Swapping side chains on a nanobody against molybdenum cofactor biosynthesis protein B

Our target is molybdenum cofactor biosynthesis protein B from Corallococcus: MGHDGHDHDHDHGHGHGHHHHGHSHDHGHGHSHDHGHDHHHSHDHGHSHEGSPVAAEHKSRAPVHVSAYVVTCSDSRDEAHDGSGKDLREGLAAAGHTVAGHTVVKDDPEAIRGALAQAQAAGARAVLFTGGTGIGRRDCTVETLRALFEKELPGFGELFRMLSFQRIGSPAMMSRATAGTYQGMILFALPGSPQAVKLALDALILPELGHAVRELTR

Our binder is a nanobody of 120 residues, which starts as: QWQLVESGGGLVQAGGSLRLSCTASGFTVSDYLMGWYRQTAGNEREWVALITRGGNTIYADSVKGRFTISRDNAKNTVYLQMNSLKPEDTAVYYCTAILARYFVNITMYWGQGTPVTVSS

Computed backbone of the complex, before any changes:
Amino acid sequence: MGHDGHDHDHDHGHGHGHHHHGHSHDHGHGHSHDHGHDHHHSHDHGHSHEGSPVAAEHKSRAPVHVSAYVVTCSDSRDEAHDGSGKDLREGLAAAGHTVAGHTVVKDDPEAIRGALAQAQAAGARAVLFTGGTGIGRRDCTVETLRALFEKELPGFGELFRMLSFQRIGSPAMMSRATAGTYQGMILFALPGSPQAVKLALDALILPELGHAVRELTR
Amino acid sequence: QWQLVESGGGLVQAGGSLRLSCTASGFTVSDYLMGWYRQTAGNEREWVALITRGGNTIYADSVKGRFTISRDNAKNTVYLQMNSLKPEDTAVYYCTAILARYFVNITMYWGQGTPVTVSS
Repeated sequence: MGHDGHDHDHDHGHGHGHHHHGHSHDHGHGHSHDHGHDHHHSHDHGHSHEGSPVAAEHKSRAPVHVSAYVVTCSDSRDEAHDGSGKDLREGLAAAGHTVAGHTVVKDDPEAIRGALAQAQAAGARAVLFTGGTGIGRRDCTVETLRALFEKELPGFGELFRMLSFQRIGSPAMMSRATAGTYQGMILFALPGSPQAVKLALDALILPELGHAVRELTR
Repeated sequence: QWQLVESGGGLVQAGGSLRLSCTASGFTVSDYLMGWYRQTAGNEREWVALITRGGNTIYADSVKGRFTISRDNAKNTVYLQMNSLKPEDTAVYYCTAILARYFVNITMYWGQGTPVTVSS
């Protein structure tokens, strides 16, 4: 299932652009927004990171809503007892995204890959897996998804652990939350607890999801 | 060009209140995960309160119920209302903007800090 294909109409020609701030070639945008806050970006703290946050996209902050699919990985749960999966679906819908479907599967790599295929067939552009991210013998969600990732998105897990560490201390280092891209979709692996799901959804996923999916197709 | 300027710190007696302000220039506060961290002498910075792009707020357990983070988009400013202050709240308070760049990596931008001292 390859998908990075072609959705980006015209797009493209641009993949060039330049990042110099002030880059003069500009894309000819003047004030209309492509700019504004793009530049700069060096900070006063002695960080040497050079980033133009807005180079990522000046395309307005208009909401971008996507189709998402939820997969609960658990040896013990079924659909009637899937509180974390339900919380994810309700949060996605409340934020305006379409929930294309959901399933509960065992902690088993083939079952996880099967659920991913179902999500893709349902047209999802984002798939949220909850459960199976610990270090136990049956926990296989992270390894299964990482083997599929075309690009890993390490900022997700880093920020999740940063926020979790202050609340729960060193056990946050055992959190294997991760995200990555696969065939035009973004896949998230989340711990199964309601607190982890709420933190990931409210602080990390919902604020970025639509724009992140759009970035895949550019 | 990005700047975060904190103000509102100072000396206050235990039980009192302060409101910290963080005004941003060069970017729009509602586009980022914004927040407050604090640092006591000899320790690493710890987050205190965060406000997401969608307006959800998250608090460290040590301040929950006493501190409130809020955002005024028209003034491009984030506030931290600190009530029922305790000597343990004595720290330098830093405003931060956190950019995840679609989860590829994290960049954190910081203000200069505003000292808060809570006397017993």

Every structure and every effect on binding here is computed, and none is measured. Residues are numbered sequentially along each chain, without an antibody numbering scheme.

The site is mostly helical. One stretch of the target supplies G155, F156, L159, M162 and L163, and another runs from about L199 to E215, mixing hydrophobic side chains with acidic ones. The binder lays CDR3 across both, with CDR2 and a little framework alongside. Each variant is compared with the best so far, which we'll call the working design.

We begin with two swaps on the binder, Y32F and F103Y. Y32, in CDR1, has no steady partner, while F103, in CDR3, sits among the target's L153, F156, F188, L204 and E208. The pair is predicted to destabilize the complex, and we keep the starting sequence. The variant has no reliable pose. Burying a hydroxyl among hydrophobic residues could be costly, but we can't separate the two swaps.

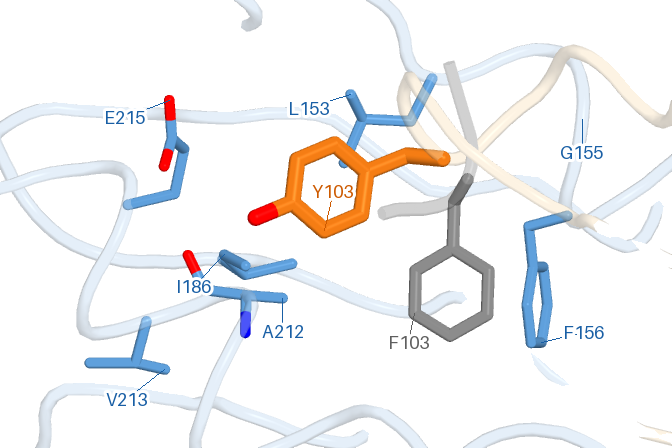
F103Y laid onto the earlier pose near the target's L153, F156 and A212, with the old side chain gray, the new one orange and target residues blue. Each close-up shows one of several predicted models, with close polar atoms joined by dashes; the discussion ignores those that don't recur across predictions.

Next is A100L, at a CDR3 alanine that makes no lasting contact. Should the binder carry this swap, its affinity is expected to rise sharply, so it enters the working design. The leucine rests against the target's G155, L159 and L204. The pose adjusts, and the binder's F103 trades L204 for I186 and I205 and adds a backbone hydrogen bond to F156. Leucine probably fills hydrophobic space that alanine can't reach.

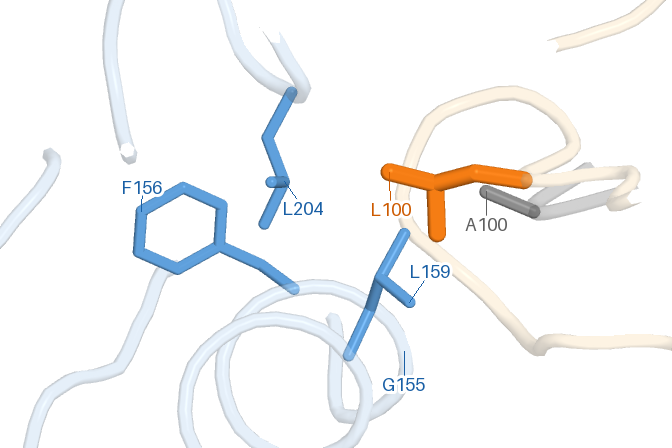
A100L beside the target's G155, F156, L159 and L204.

Now take F103L. The binder's ring at this point touches the target's L153, F156, I186, F188, I205, E208, L209 and A212. All told, the variant is predicted to bind far more weakly. It can't be placed with confidence, but since leucine is also hydrophobic, we can suspect that the ring's size and flat shape matter.

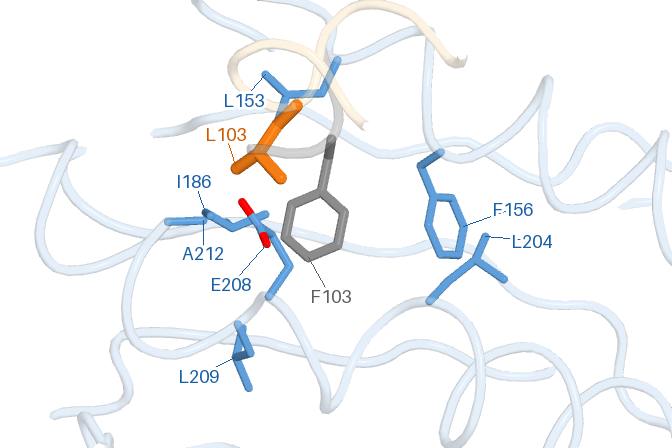
F103L laid onto the earlier pose, among the target's L153, F156, I186 and L209.

F103V puts a small, branched side chain in place of that same ring. Its modelled affinity is much lower than the working design's. There is no dependable pose to inspect, though valine would plausibly leave much of the pocket empty.

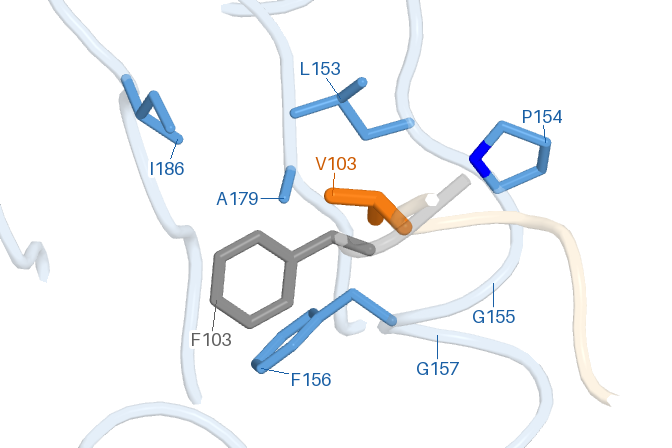
F103V laid onto the earlier pose, near the target's L153, G155 and F156.

With L100T, we change the binder's leucine that lies against the target's G155, L159 and L204. Predicted binding goes far down, and leucine stays. The binder takes a different pose, with threonine hydrogen bonding to the target's E208. Like alanine, threonine seems too short to cover the hydrophobic patch, and a polar contact apparently doesn't compensate.

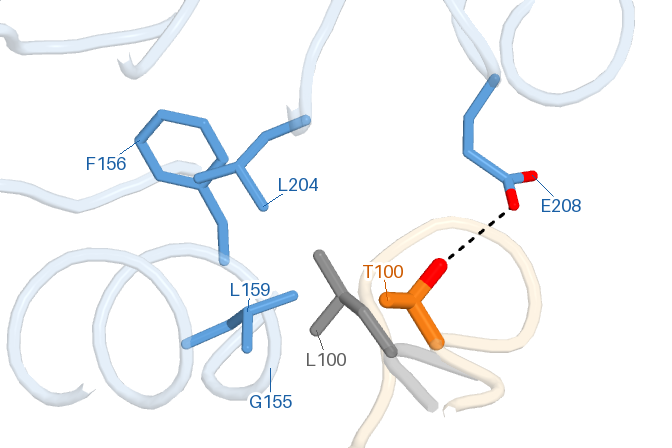
L100T with the target's G155, L159, L204 and E208.

Y102H and F103S change neighbouring CDR3 rings together. Y102 lies along the target's H211, A212 and E215, with a backbone hydrogen bond to E208, while F103 occupies its pocket. The computed outcome is a greatly destabilized complex, with no trustworthy pose. Losing phenylalanine might suffice, given the single swaps there, so we learn little about histidine.

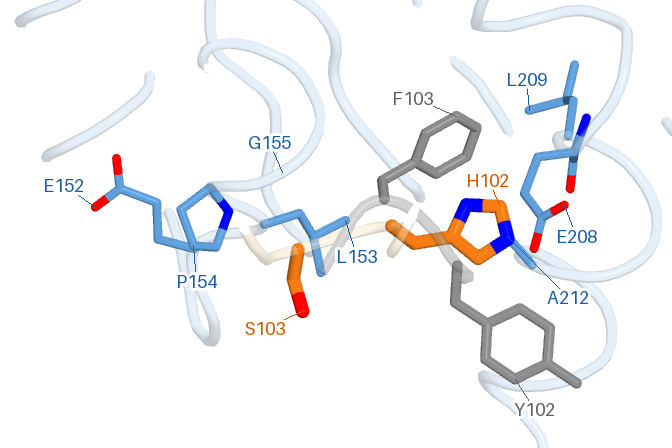
F103S and Y102H laid onto the earlier pose, near the target's L153, G155, E208 and A212.

Consider two binder arginines, swapped as R53H and R101M. R53, in CDR2, forms a salt bridge with the target's E208, touches P207 and hydrogen bonds to its backbone, and sits near the like charge of R61. R101, in CDR3, only grazes E208. With both swaps, affinity is expected to fall steeply. H53 still touches P207 but loses the polar bonds, and M101 meets the target's V54 and H58. As the pose moves, the binder's I58 and M108 let go of the target's A203 and M162. The missing salt bridge is a reasonable suspect, though neither swap is tested alone.

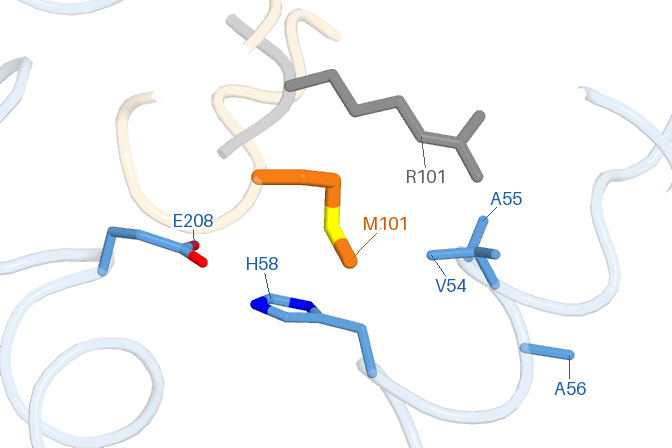
R101M with the target's V54, H58 and E208.

Y32K and F103K bring in two lysines. The binder's Y32 now brushes the target's A56 and E57, and F103 is in its hydrophobic pocket. This variant binds far more weakly in the prediction, and no convincing pose emerges. Burying a charge at 103 would probably be expensive, while the share due to Y32K is unknown.

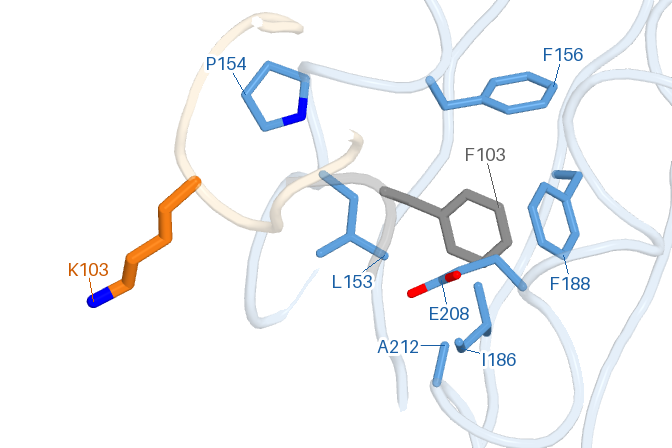
F103K laid onto the earlier pose, among the target's L153, F156, I186 and F188.

Over in CDR2, T52F replaces a threonine lightly touching the target's D202, A203 and P207. Compared with the working design, its predicted affinity is much lower. The ring reaches the target's L199, but the binder shifts, and its framework residues E46 and W47 lose contacts with the target's Q166 and L163, respectively. The added bulk may be levering another part of the interface away.

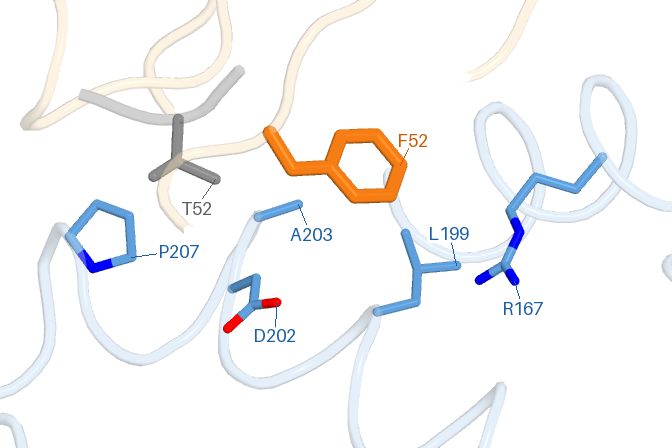
T52F near the target's L199, D202, A203 and P207.

Back in CDR3, Y102N and M108E come as a pair. The binder's Y102 lies along the target's H211, A212 and E215, and its M108 rests on the target's M162. Computed binding drops far below that of the working design, which stays as it is. The pose is too uncertain to show new contacts. Shrinking the ring and putting a charge beside methionine could each cost hydrophobic contact, but we can't say which matters more.

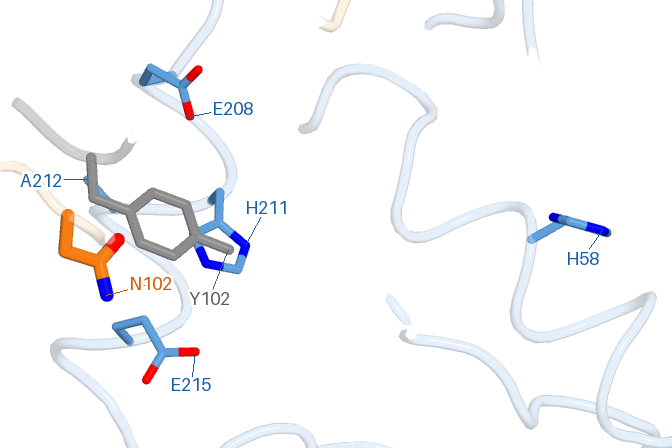
Y102N near the target's E208, H211, A212 and E215.

T28I changes a CDR1 threonine with no regular target contact. Computed binding is about flat, so we keep threonine. The pose moves and the binder's D31 meets the target's H58, but isoleucine itself finds no partner, which probably explains the indifference.

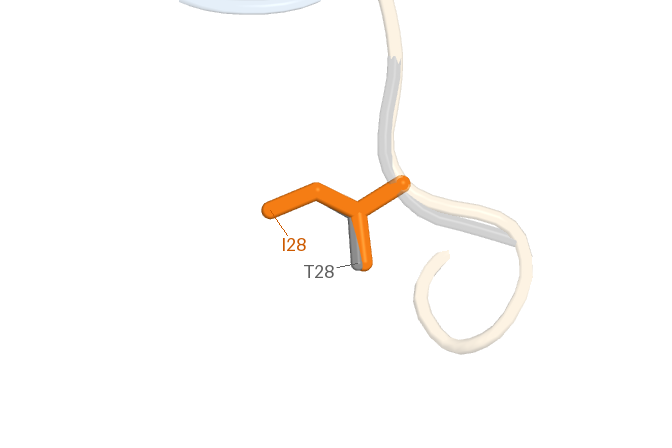
T28I, with the old binder laid onto the new pose and no target residue close enough to draw.

Then come G26L in CDR1 and G54N in CDR2, at two glycines that make no steady contact. Together they are predicted to stabilize the complex, and both join the working design. L26 skims the target's G51, S52 and P53, while N54 settles against P207. In the shifted pose, the binder's T52 meets the target's A203, its N56 hydrogen bonds to the backbone of D202, and its L100 reaches E208. Meanwhile R53 stops leaning on the target's P207, and F103 leaves I186. A closer CDR2 fit may explain the gain, but neither swap can claim it alone.

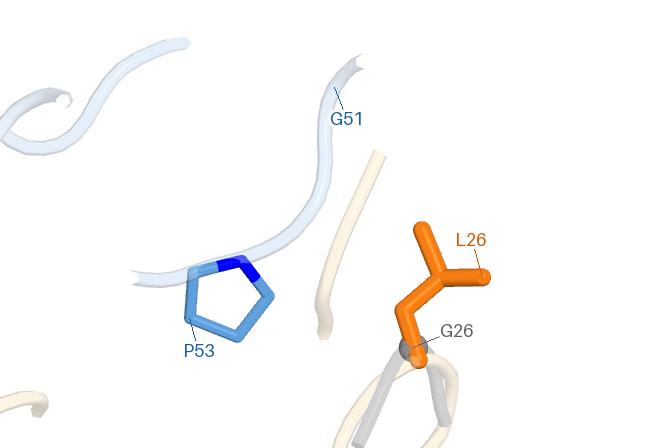
G26L near the target's G51 and P53, with the old binder laid onto the new pose.

F103R replaces the binder's ring, still surrounded by the target's L153, F156, F188 and I205, with arginine. Affinity is expected to fall a long way. The pose is uncertain, but a flexible, charged side chain seems poorly suited to this pocket.

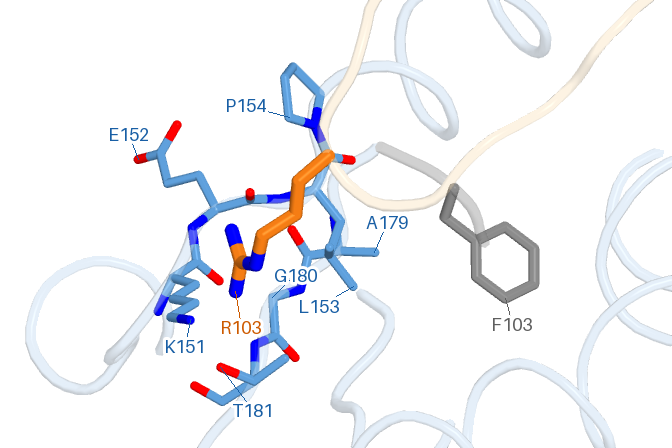
F103R laid onto the earlier pose, near the target's E152, L153 and P154.

T107S trims a CDR3 threonine that has no steady partner. All told, the variant is predicted to bind about the same, and we leave it aside. The binder's F103 slips off the target's L204. Serine, like threonine, makes no lasting contact, so the methyl group appears dispensable.

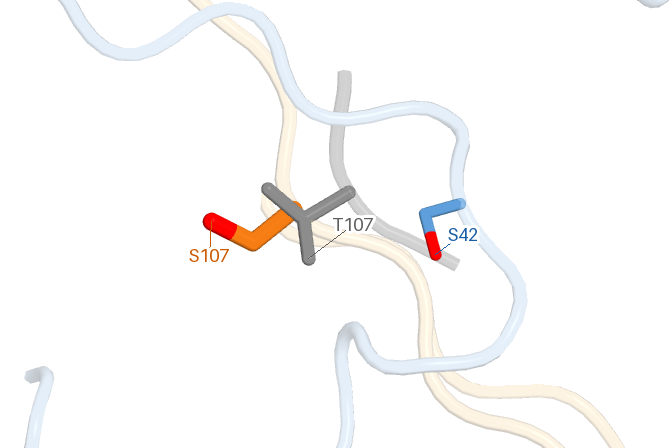
T107S with the target's S42.

N105S shortens a CDR3 residue that just brushes the target's G155. Modelled affinity is essentially the same, and asparagine stays. Serine brushes G155 too, and a new salt bridge from the binder's R101 to the target's E57 brings no evident benefit.

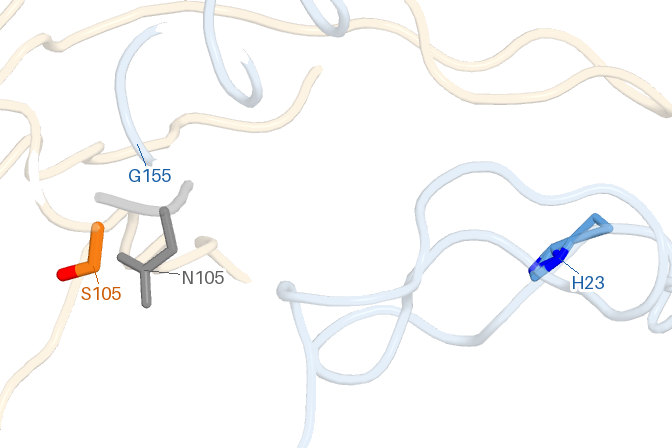
N105S with the target's H23 and G155.

N56S changes the CDR2 asparagine that hydrogen bonds to the backbone of the target's D202. Predicted binding is roughly level, so the working design stands. Serine loses that bond, and the binder's T52 and F103 lose the target's A203 and L204. The contacts don't explain why this costs so little.

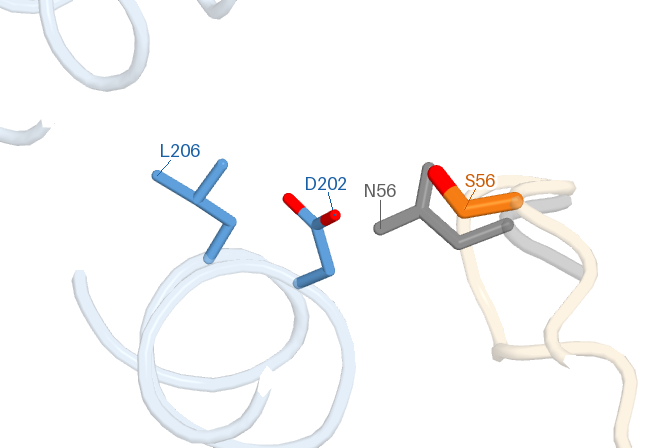
N56S near the target's D202 and L206.

The best design overall carries A100L, G26L and G54N, has a confidently modelled interface, and is predicted to bind far better than the start. Its sequence is: QWQLVESGGGLVQAGGSLRLSCTASLFTVSDYLMGWYRQTAGNEREWVALITRNGNTIYADSVKGRFTISRDNAKNTVYLQMNSLKPEDTAVYYCTAILLRYFVNITMYWGQGTPVTVSS

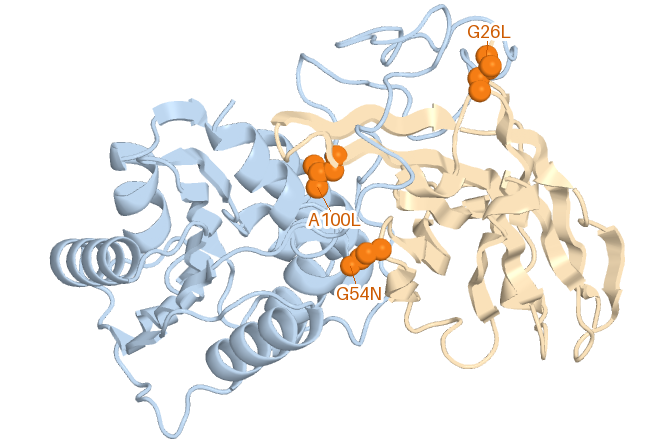
The final complex, with the target pale blue, the binder pale orange and the side chains changed from the start as orange spheres.

So what does this target want? The predictions favor a hydrophobic CDR3, with phenylalanine at 103 in the pocket lined by the target's L153, F156 and F188, and leucine at 100 against L159 and L204. Around them, the binder's Y102 lies along the target's H211 and E215, its M108 covers M162, and its R53 pairs with E208, though those three are changed only in pairs. L26 and N54 are favored together, and positions 28, 56, 105 and 107 tolerate the swaps tried. The predictions argue against smaller or charged side chains at 103, short ones at 100, and a bulky ring at 52.